The starting design was a 75-residue minibinder that laid two helices and their connecting loop against YlaD, a putative anti-sigma-YlaC factor from Streptomyces. All structures and binding outcomes described here were predicted by computation, and none was measured.

Target sequence (possibly a single domain): MGDMLSIARAEIRRRDWAAIRCGCGLPASHLLDGLMEDVLTCAPAALAAMDKHAFEGPFLRDPAPAVAAVALGMLADGLTPRQASDVLWLMLQLAAGEGGDEDPDSSSLYARTFRVLRGGLTLVYREFLNNPWGSQEARELLEILEVDQSKHAFYEKFLRSTF

Starting binder sequence: MKNKKFDKYSDESFIRNYNFVKDVVDFDAPKLSPPFLKWFKNRYEQLFGDIPDEELSPEVLELKDLMLAVIEKHQ

Predicted starting complex, target first:
């Protein structure tokens, strides 16, 4: 698989991580070795360790939009159901994070992270329908991210009708 | 009696949720936004809402008590 292109790698490379202040106080470029290792091994170990970096307790930190994009890239590249549940958990912490700003069109950290995560709704629905380890995290993500209530209600009924 | 809610979580999932909640408690913010609190309360209900305390292991009961502390502080 030497020539397979990775969405997660692209999402890592298209950002200037040195210009982002990590929650720990260092430039976010210190996260790069771990994130690239996650891509190379197809395993979200560094993504699962974003506490204190992309979020801290209830609050988002400046890497949150970038980390959200890499998380979606990993999910799109393909993970086992168990690994995908770890990425969904991270995404949920980012989506549910305290933003202090309710304007979804603003440049706030919460709004930017929210918009990135909404770009991955199809992937969240895929996991909701098909991933027994991650379906609850996916459900909670949809409750936060999906604004089309009729679509959300349909997919909940659709899941139940196939079982 | 087993805790059926936690039968669907791995040990890693429990530890991750515990560490997150512990950080929320330790951060001890004077205020949390209504959207965060709504999500936090919903998560609490999903984890513990229909399970008697006597069915919870000591570790799981501690997580429950930590979540309640956050909920009560911000009521």
């Amino acid at each position: 698989m030497g020539d397979m292109l990775s969405i997660a790698r692209a999402e890592i490379r298209r950002r200037d991580w040195a210009a982002i202040r990590c929650g720990c106080g260092l430039p976010a470029s210190h996260l790069l070795d771990g994130l690239m290792e996650d891509v190379l091994t197809c395993a979200p170990a560094a993504l699962a360790a974003m506490d204190k970096h992309a979020f801290e307790g209830p609050f988002l930190r400046d890497p949150a939009p970038a980390v959200a994009a890499v998380a979606l890239g990993m999910l799109a590249d393909g993970l086992t159901p168990r690994q995908a549940s770890d990425v969904l958990w991270l995404m949920l912490q980012l989506a549910a994070g305290e933003g202090g700003d309710e304007d979804p069109d603003s440049s706030s950290l919460y709004a930017r992270t929210f918009r990135v995560l909404r770009g991955g709704l199809t992937l969240v629905y895929r996991e909701f329908l098909n991933n027994p380890w991650g379906s609850q995290e996916a459900r909670e993500l949809l409750e936060i991210l999906e604004v089309d209530q009729s679509k959300h209600a349909f997919y909940e009924k659709f899941l139940r009708s196939t079982f | 009696m087993k805790n059926k809610k936690f039968d669907k979580y791995s040990d890693e999932s429990f530890i991750r949720n515990y560490n997150f909640v512990k950080d929320v408690v330790d951060f001890d913010a004077p205020k949390l936004s209504p959207p965060f609190l709504k999500w936090f309360k919903n998560r609490y209900e999903q984890l513990f809402g229909d399970i008697p305390d006597e069915e919870l292991s000591p570790e799981v009961l501690e997580l429950k008590d930590l979540m309640l502390a956050v909920i009560e502080k911000h009521q």

On the binder's first helix, Arg16 formed a salt bridge with the target's Asp86 and lay against its Trp89, while Phe20 touched target Phe55, Gly57, Trp89 and Gln93. Binder residues Val24, Phe27, Ala29, Leu32 and Phe36 gathered around the target loop running from Glu56 to Phe59. On the second helix, Trp39 covered a nonpolar target patch, and Asn42, Arg43 and Gln46 made polar contacts with target Glu143, Glu140 and Gln136, respectively. Each candidate carried mutations in the template, meaning the best binder so far, and was compared with it.

Predicted binding strength for the p.Arg16Glu/p.Arg43Lys candidate was far lower than for the template. The arginines had paired with the target's Asp86 and Glu140, and the candidate could not be placed reliably. Glutamate at 16 would put like charges together, whereas lysine at 43 keeps its positive charge.

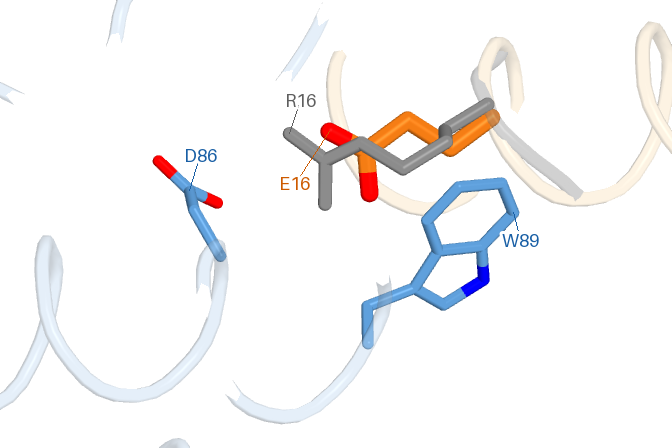
The p.Arg16Glu site, overlaid on the template's pose, with the old side chain in gray, the new one in orange and target Asp86 and Trp89 in blue. In every panel, a dashed line is a polar contact in that particular model; a bond that most other predictions lack is treated as absent in the text.

The binder bearing p.Val24Ala/p.Arg43Asn was predicted to underperform the template by a wide margin. Its position on the target was uncertain. Alanine offers less surface than valine to the target's Gly57 and Pro58, and short, neutral asparagine cannot form a salt bridge with its Glu140.

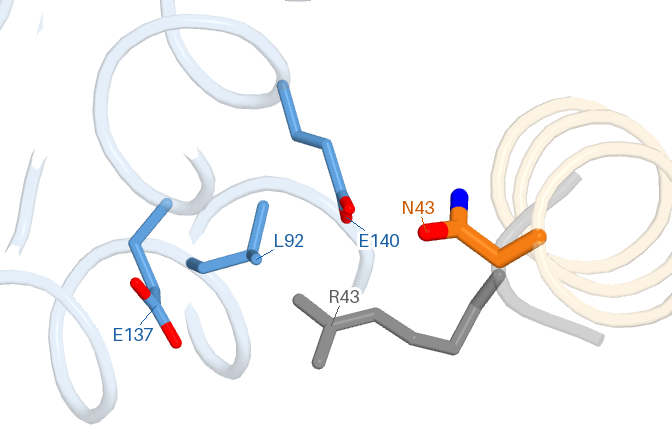
The p.Arg43Asn site, overlaid on the template's pose, with target Leu92, Glu137 and Glu140.

With p.Asp23His/p.Leu32Phe in place, the binder was expected to bind much more loosely. Asp23 had sat near the target's like-charged Asp51 but also paired with its Lys52, and Leu32 had rested on target Pro58. No dependable arrangement emerged to show whether losing the salt bridge or enlarging the loop residue mattered more.

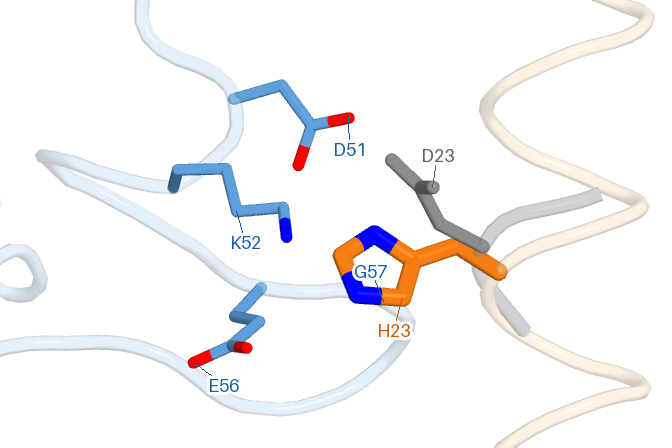
The p.Asp23His site with target Asp51, Lys52, Glu56 and Gly57.

Modelled binding for p.Phe36Lys was weaker than for the template. Phe36 had lain against the target's Pro58, and the lysine variant found no well-defined position. This single mutation suggested that a charged side chain substitutes poorly for an aromatic ring beside the nonpolar proline.

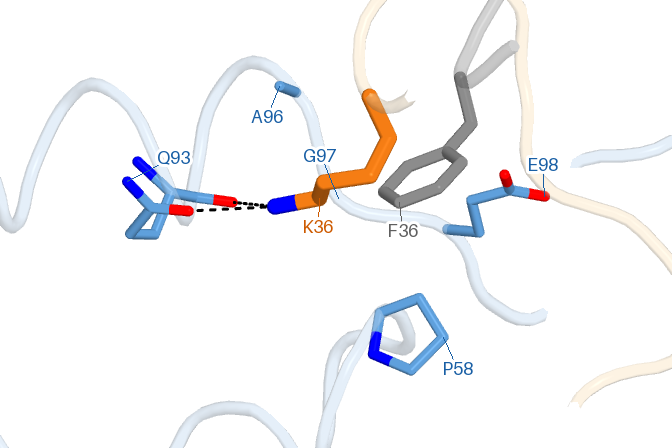
The p.Phe36Lys site with target Pro58, Gln93, Ala96 and Glu98.

The p.Arg16Gln/p.Leu32Phe candidate fell far short of the template in the predictions. Its placement was unresolved. Glutamine removes the charge that had paired with the target's Asp86, although phenylalanine might also have crowded target Pro58, where leucine had fitted.

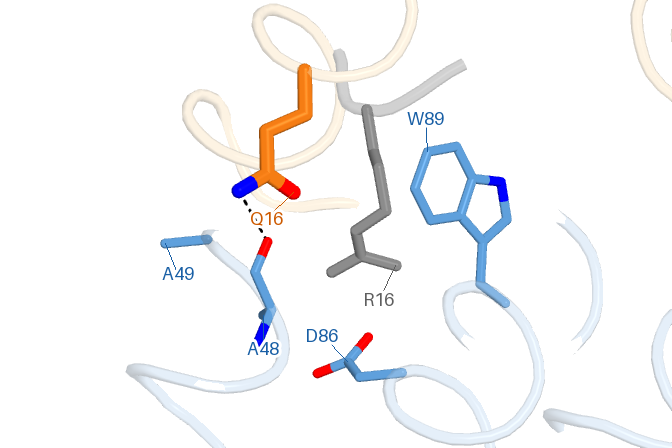
The p.Arg16Gln site with target Asp86 and Trp89.

Once p.Lys8Ser/p.Phe27His was introduced, predicted binding became looser. Lys8 had only grazed the target's Gln136, and serine made no lasting contact. His27 retained target Pro58 and Phe59 but lost Glu56, so the smaller, more polar ring may have covered that loop less well. New contacts from binder Phe36 to target Ala96 and from binder Arg43 to target Glu140 did not compensate.

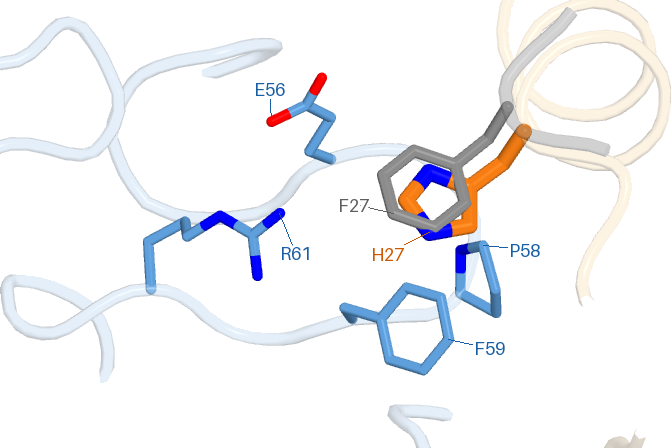
The p.Phe27His site with target Glu56, Pro58 and Phe59.

Computed affinity for p.Arg16Asp/p.Phe36Lys was far below that of the template. No trustworthy complex was obtained. The drop exceeded that for p.Phe36Lys alone, consistent with an added cost from replacing the partner of the target's Asp86 with another acid.

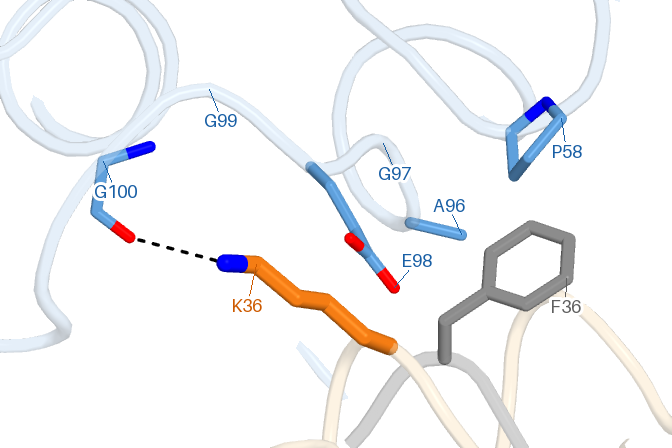
The p.Phe36Lys site with target Pro58, Ala96, Gly97 and Glu98.

The binder carrying p.Phe27Leu/p.Arg43Gln was predicted to perform much worse than the template. Its orientation remained uncertain. Leucine keeps position 27 nonpolar but changes the shape presented to the target's Pro58 and Phe59, while glutamine gives up the salt bridge to target Glu140.

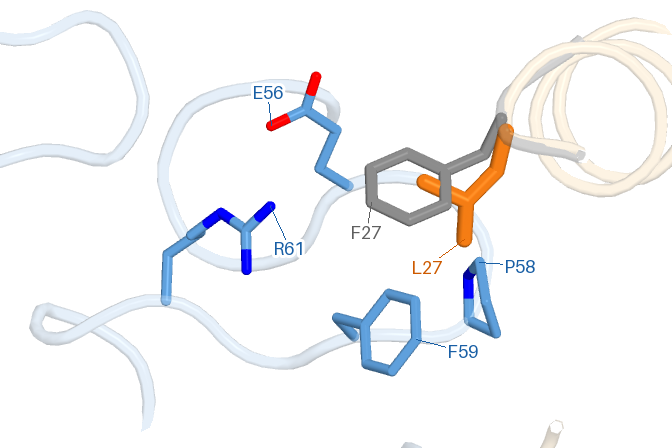
The p.Phe27Leu site, overlaid on the template's pose, with target Glu56, Pro58 and Phe59.

With p.Phe27His/p.Phe36Tyr, modelled binding loosened sharply. Both phenylalanines had touched the target's Pro58, and their replacements yielded no reliable fit. Making both rings more polar may have been costly around this nonpolar residue.

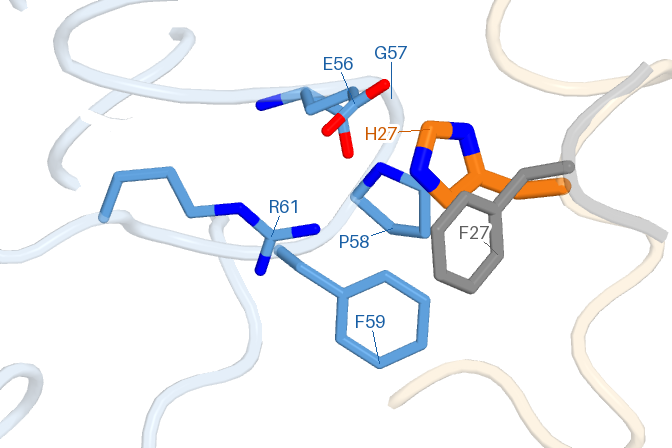
The p.Phe27His site with target Glu56, Gly57, Pro58 and Phe59.

Predicted binding strength for p.Arg16Glu/p.Phe27Pro was much lower than for the template. The binder could not be positioned with confidence. Besides the charge reversal near the target's Asp86, proline removed the ring that had covered target Pro58 and Phe59 and could have distorted the binder's first helix.

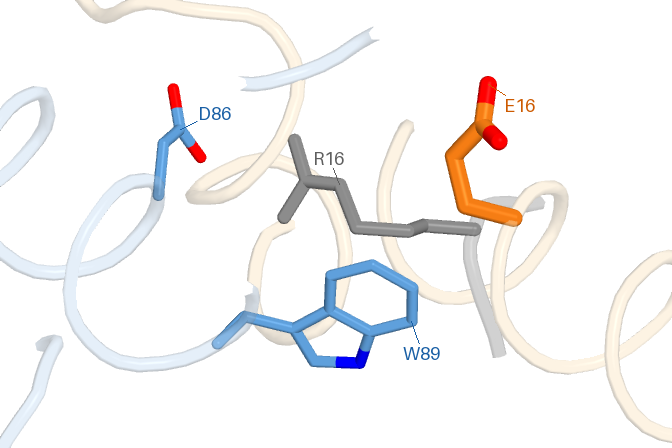
The p.Arg16Glu site, overlaid on the template's pose, with target Asp86 and Trp89.

The binder bearing p.Arg16Tyr greatly underperformed the template in the calculations. It had no clear binding mode. Tyrosine could in principle lie against the target's Trp89 but cannot form a salt bridge with its Asp86. This isolated mutation implied that position 16 needs arginine's charge and reach, as the earlier substitutions there had suggested.

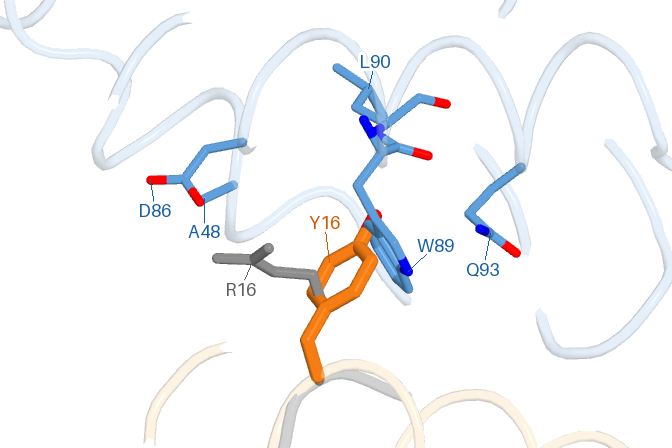
The p.Arg16Tyr site, overlaid on the template's pose, with target Asp86, Trp89 and Gln93.

After p.Arg16Asp/p.Phe27Tyr was introduced, the binder was expected to bind far more weakly. Its placement was again doubtful. The lost pairing with the target's Asp86 could account for the drop, leaving the effect of a hydroxyl near target Pro58 and Phe59 unknown.

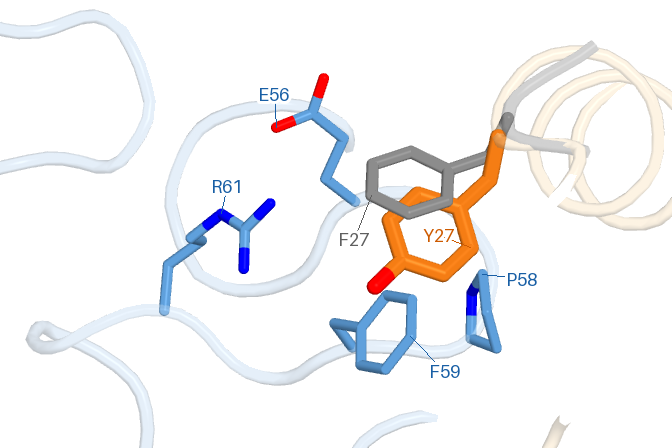
The p.Phe27Tyr site, overlaid on the template's pose, with target Glu56, Pro58 and Phe59.

Computed affinity for p.Ser13Met/p.Trp39Phe was higher than for the template. Met13 reached the target's Trp89, whereas serine had made no stable contact. Phe39 stayed on target Leu92 and Ala96 but gave up tryptophan's contact with Ile144 and hydrogen bond to Glu140. Binder Tyr9 gained a hydrogen bond to target Glu137, binder Gln46 lost its bond to target Gln136, and binder Phe20 left target Phe55. A better nonpolar fit may have outweighed the losses, though neither mutation could be credited alone. This candidate became the template.

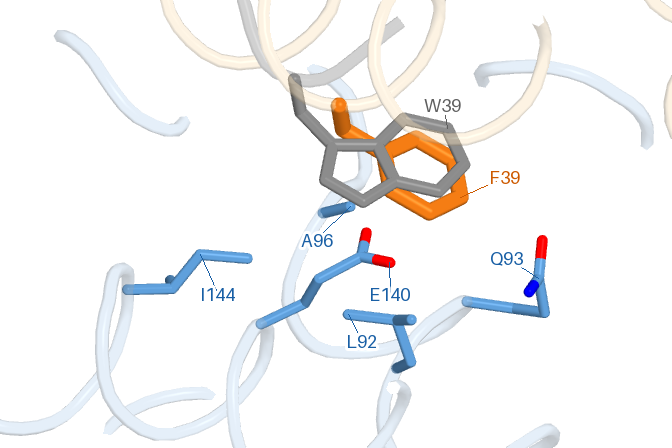
The p.Trp39Phe site with target Leu92, Ala96, Glu140 and Ile144.

The p.Phe27Trp/p.Leu32Ala binder was predicted to trail the new template badly. No convincing complex was found. Both original residues had touched the target's Pro58, and enlarging one while shrinking the other may have spoiled the fit around it.

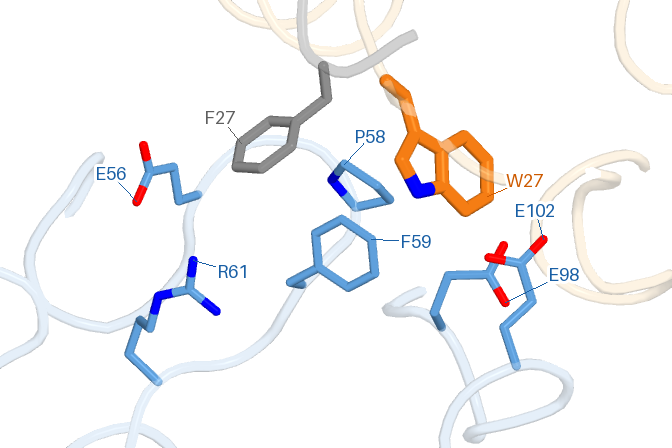
The p.Phe27Trp site with target Glu56, Pro58, Phe59 and Arg61.

With p.Gln46Tyr in place, the binder was predicted to bind more tightly. Tyrosine lay against the target's Gln136, as glutamine had, perhaps offering it a broader surface. Binder Arg16 gained a salt bridge to target Glu137 while packing less closely on target Asp86. The contacts from binder Tyr9 to target Glu137 and from binder Met13 to target Trp89 disappeared, so the benefit may have been partly indirect. The mutation was carried forward.

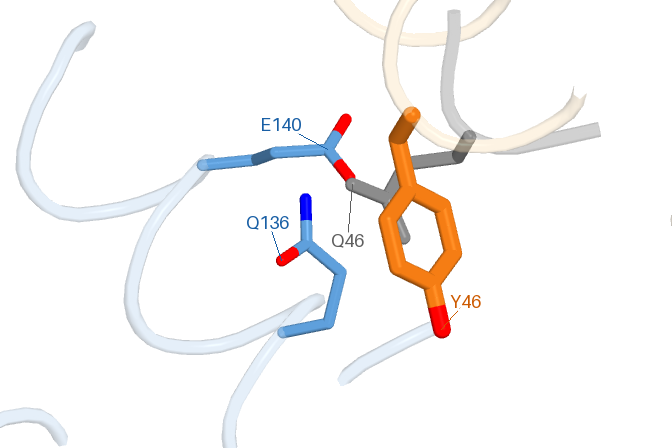
The p.Gln46Tyr site, with the earlier binder overlaid on the new pose, beside target Gln136 and Glu140.

Modelled binding for p.Phe20Met/p.Phe27Met was stronger than for the template. Met20 kept the target's Trp89 but lost its Gln93, and Met27 retained target Glu56, Pro58 and Phe59. With no contact gained, the contacts did not explain the result, although flexible, nonpolar methionine may adapt well to these surfaces. Both mutations entered the template.

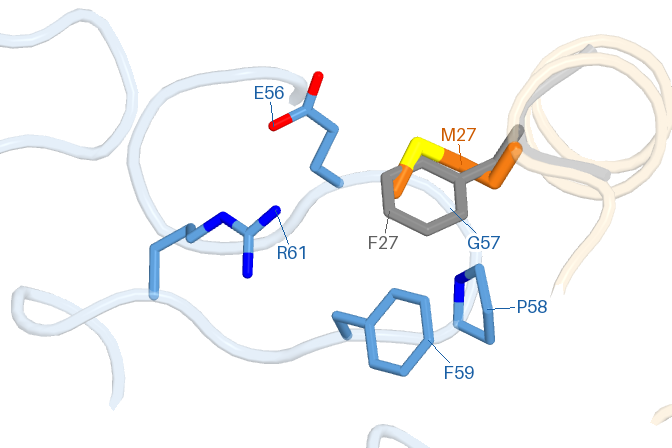
The p.Phe27Met site with target Glu56, Pro58 and Phe59.

The binder bearing p.Phe36Leu/p.Arg43Gln was predicted to underperform the template severely. Leu36 preserved the contacts with the target's Pro58 and Ala96. Arg43 had by now lain against target Trp89 and paired with Glu137 and Glu140, whereas glutamine held none of these. The binder shifted, bringing its Met13 onto target Trp89 and its Pro35 onto target Ile144, while its Met27 left target Pro58. Loss of the arginine was the likelier cause, but it was not tested alone.

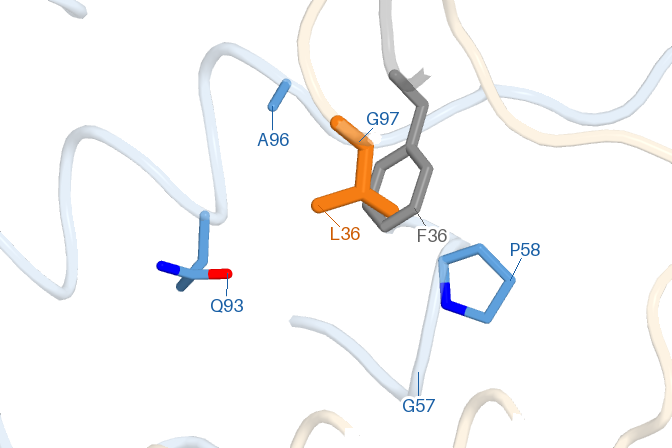
The p.Phe36Leu site with target Pro58, Gln93 and Ala96.

Once p.Met13Gln/p.Phe39Met was introduced, expected binding weakened. Met13 had only brushed the target's Glu137, whereas glutamine hydrogen-bonded to its Asp86. Met39 kept target Leu92 and Ala96 but lost Trp89, which Phe39 had come to touch. Binder Arg43 also left target Trp89, and binder Met27 left target Pro58. The lost packing apparently outweighed new contacts from binder Asn17, Phe36 and Asn42 to target Trp89, Gly57 and Glu140, respectively.

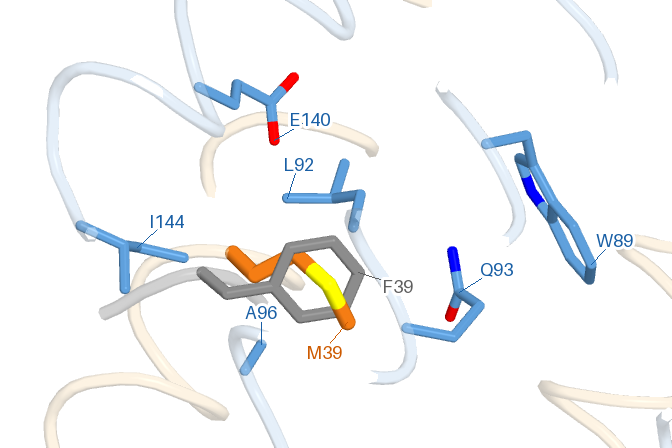
The p.Phe39Met site with target Trp89, Leu92 and Ala96.

The best design overall carried p.Ser13Met/p.Phe20Met/p.Phe27Met/p.Trp39Phe/p.Gln46Tyr. It was predicted to bind far better than the starting design, through a confidently modelled interface.

Final binder sequence: MKNKKFDKYSDEMFIRNYNMVKDVVDMDAPKLSPPFLKFFKNRYEYLFGDIPDEELSPEVLELKDLMLAVIEKHQ

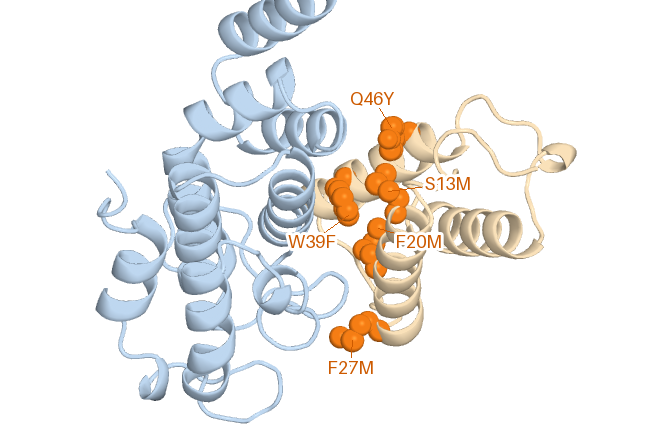
The whole final complex, with the target in pale blue, the binder in pale orange and side chains that differ from the start as orange spheres.

The predictions favored arginine at binder positions 16 and 43, where it lay against the target's Trp89 and paired with its acidic Asp86, Glu137 and Glu140. Every candidate that replaced either arginine fared far worse, though only position 16 was tested alone. Around the target's Gly57, Pro58 and Phe59, they favored a nonpolar set of binder residues: Val24, Met27, Ala29, Leu32 and Phe36. They also favored binder Phe39 on target Trp89, Leu92 and Ala96, binder Met20 on target Trp89, and binder Tyr46 against target Gln136. Of the retained mutations, only Tyr46 had independent support, and Met13 ended with little direct contact. The changes to avoid, by these predictions, were acidic or neutral residues in place of the arginines, lysine at position 36 and, less certainly, more polar rings beside the target's Pro58.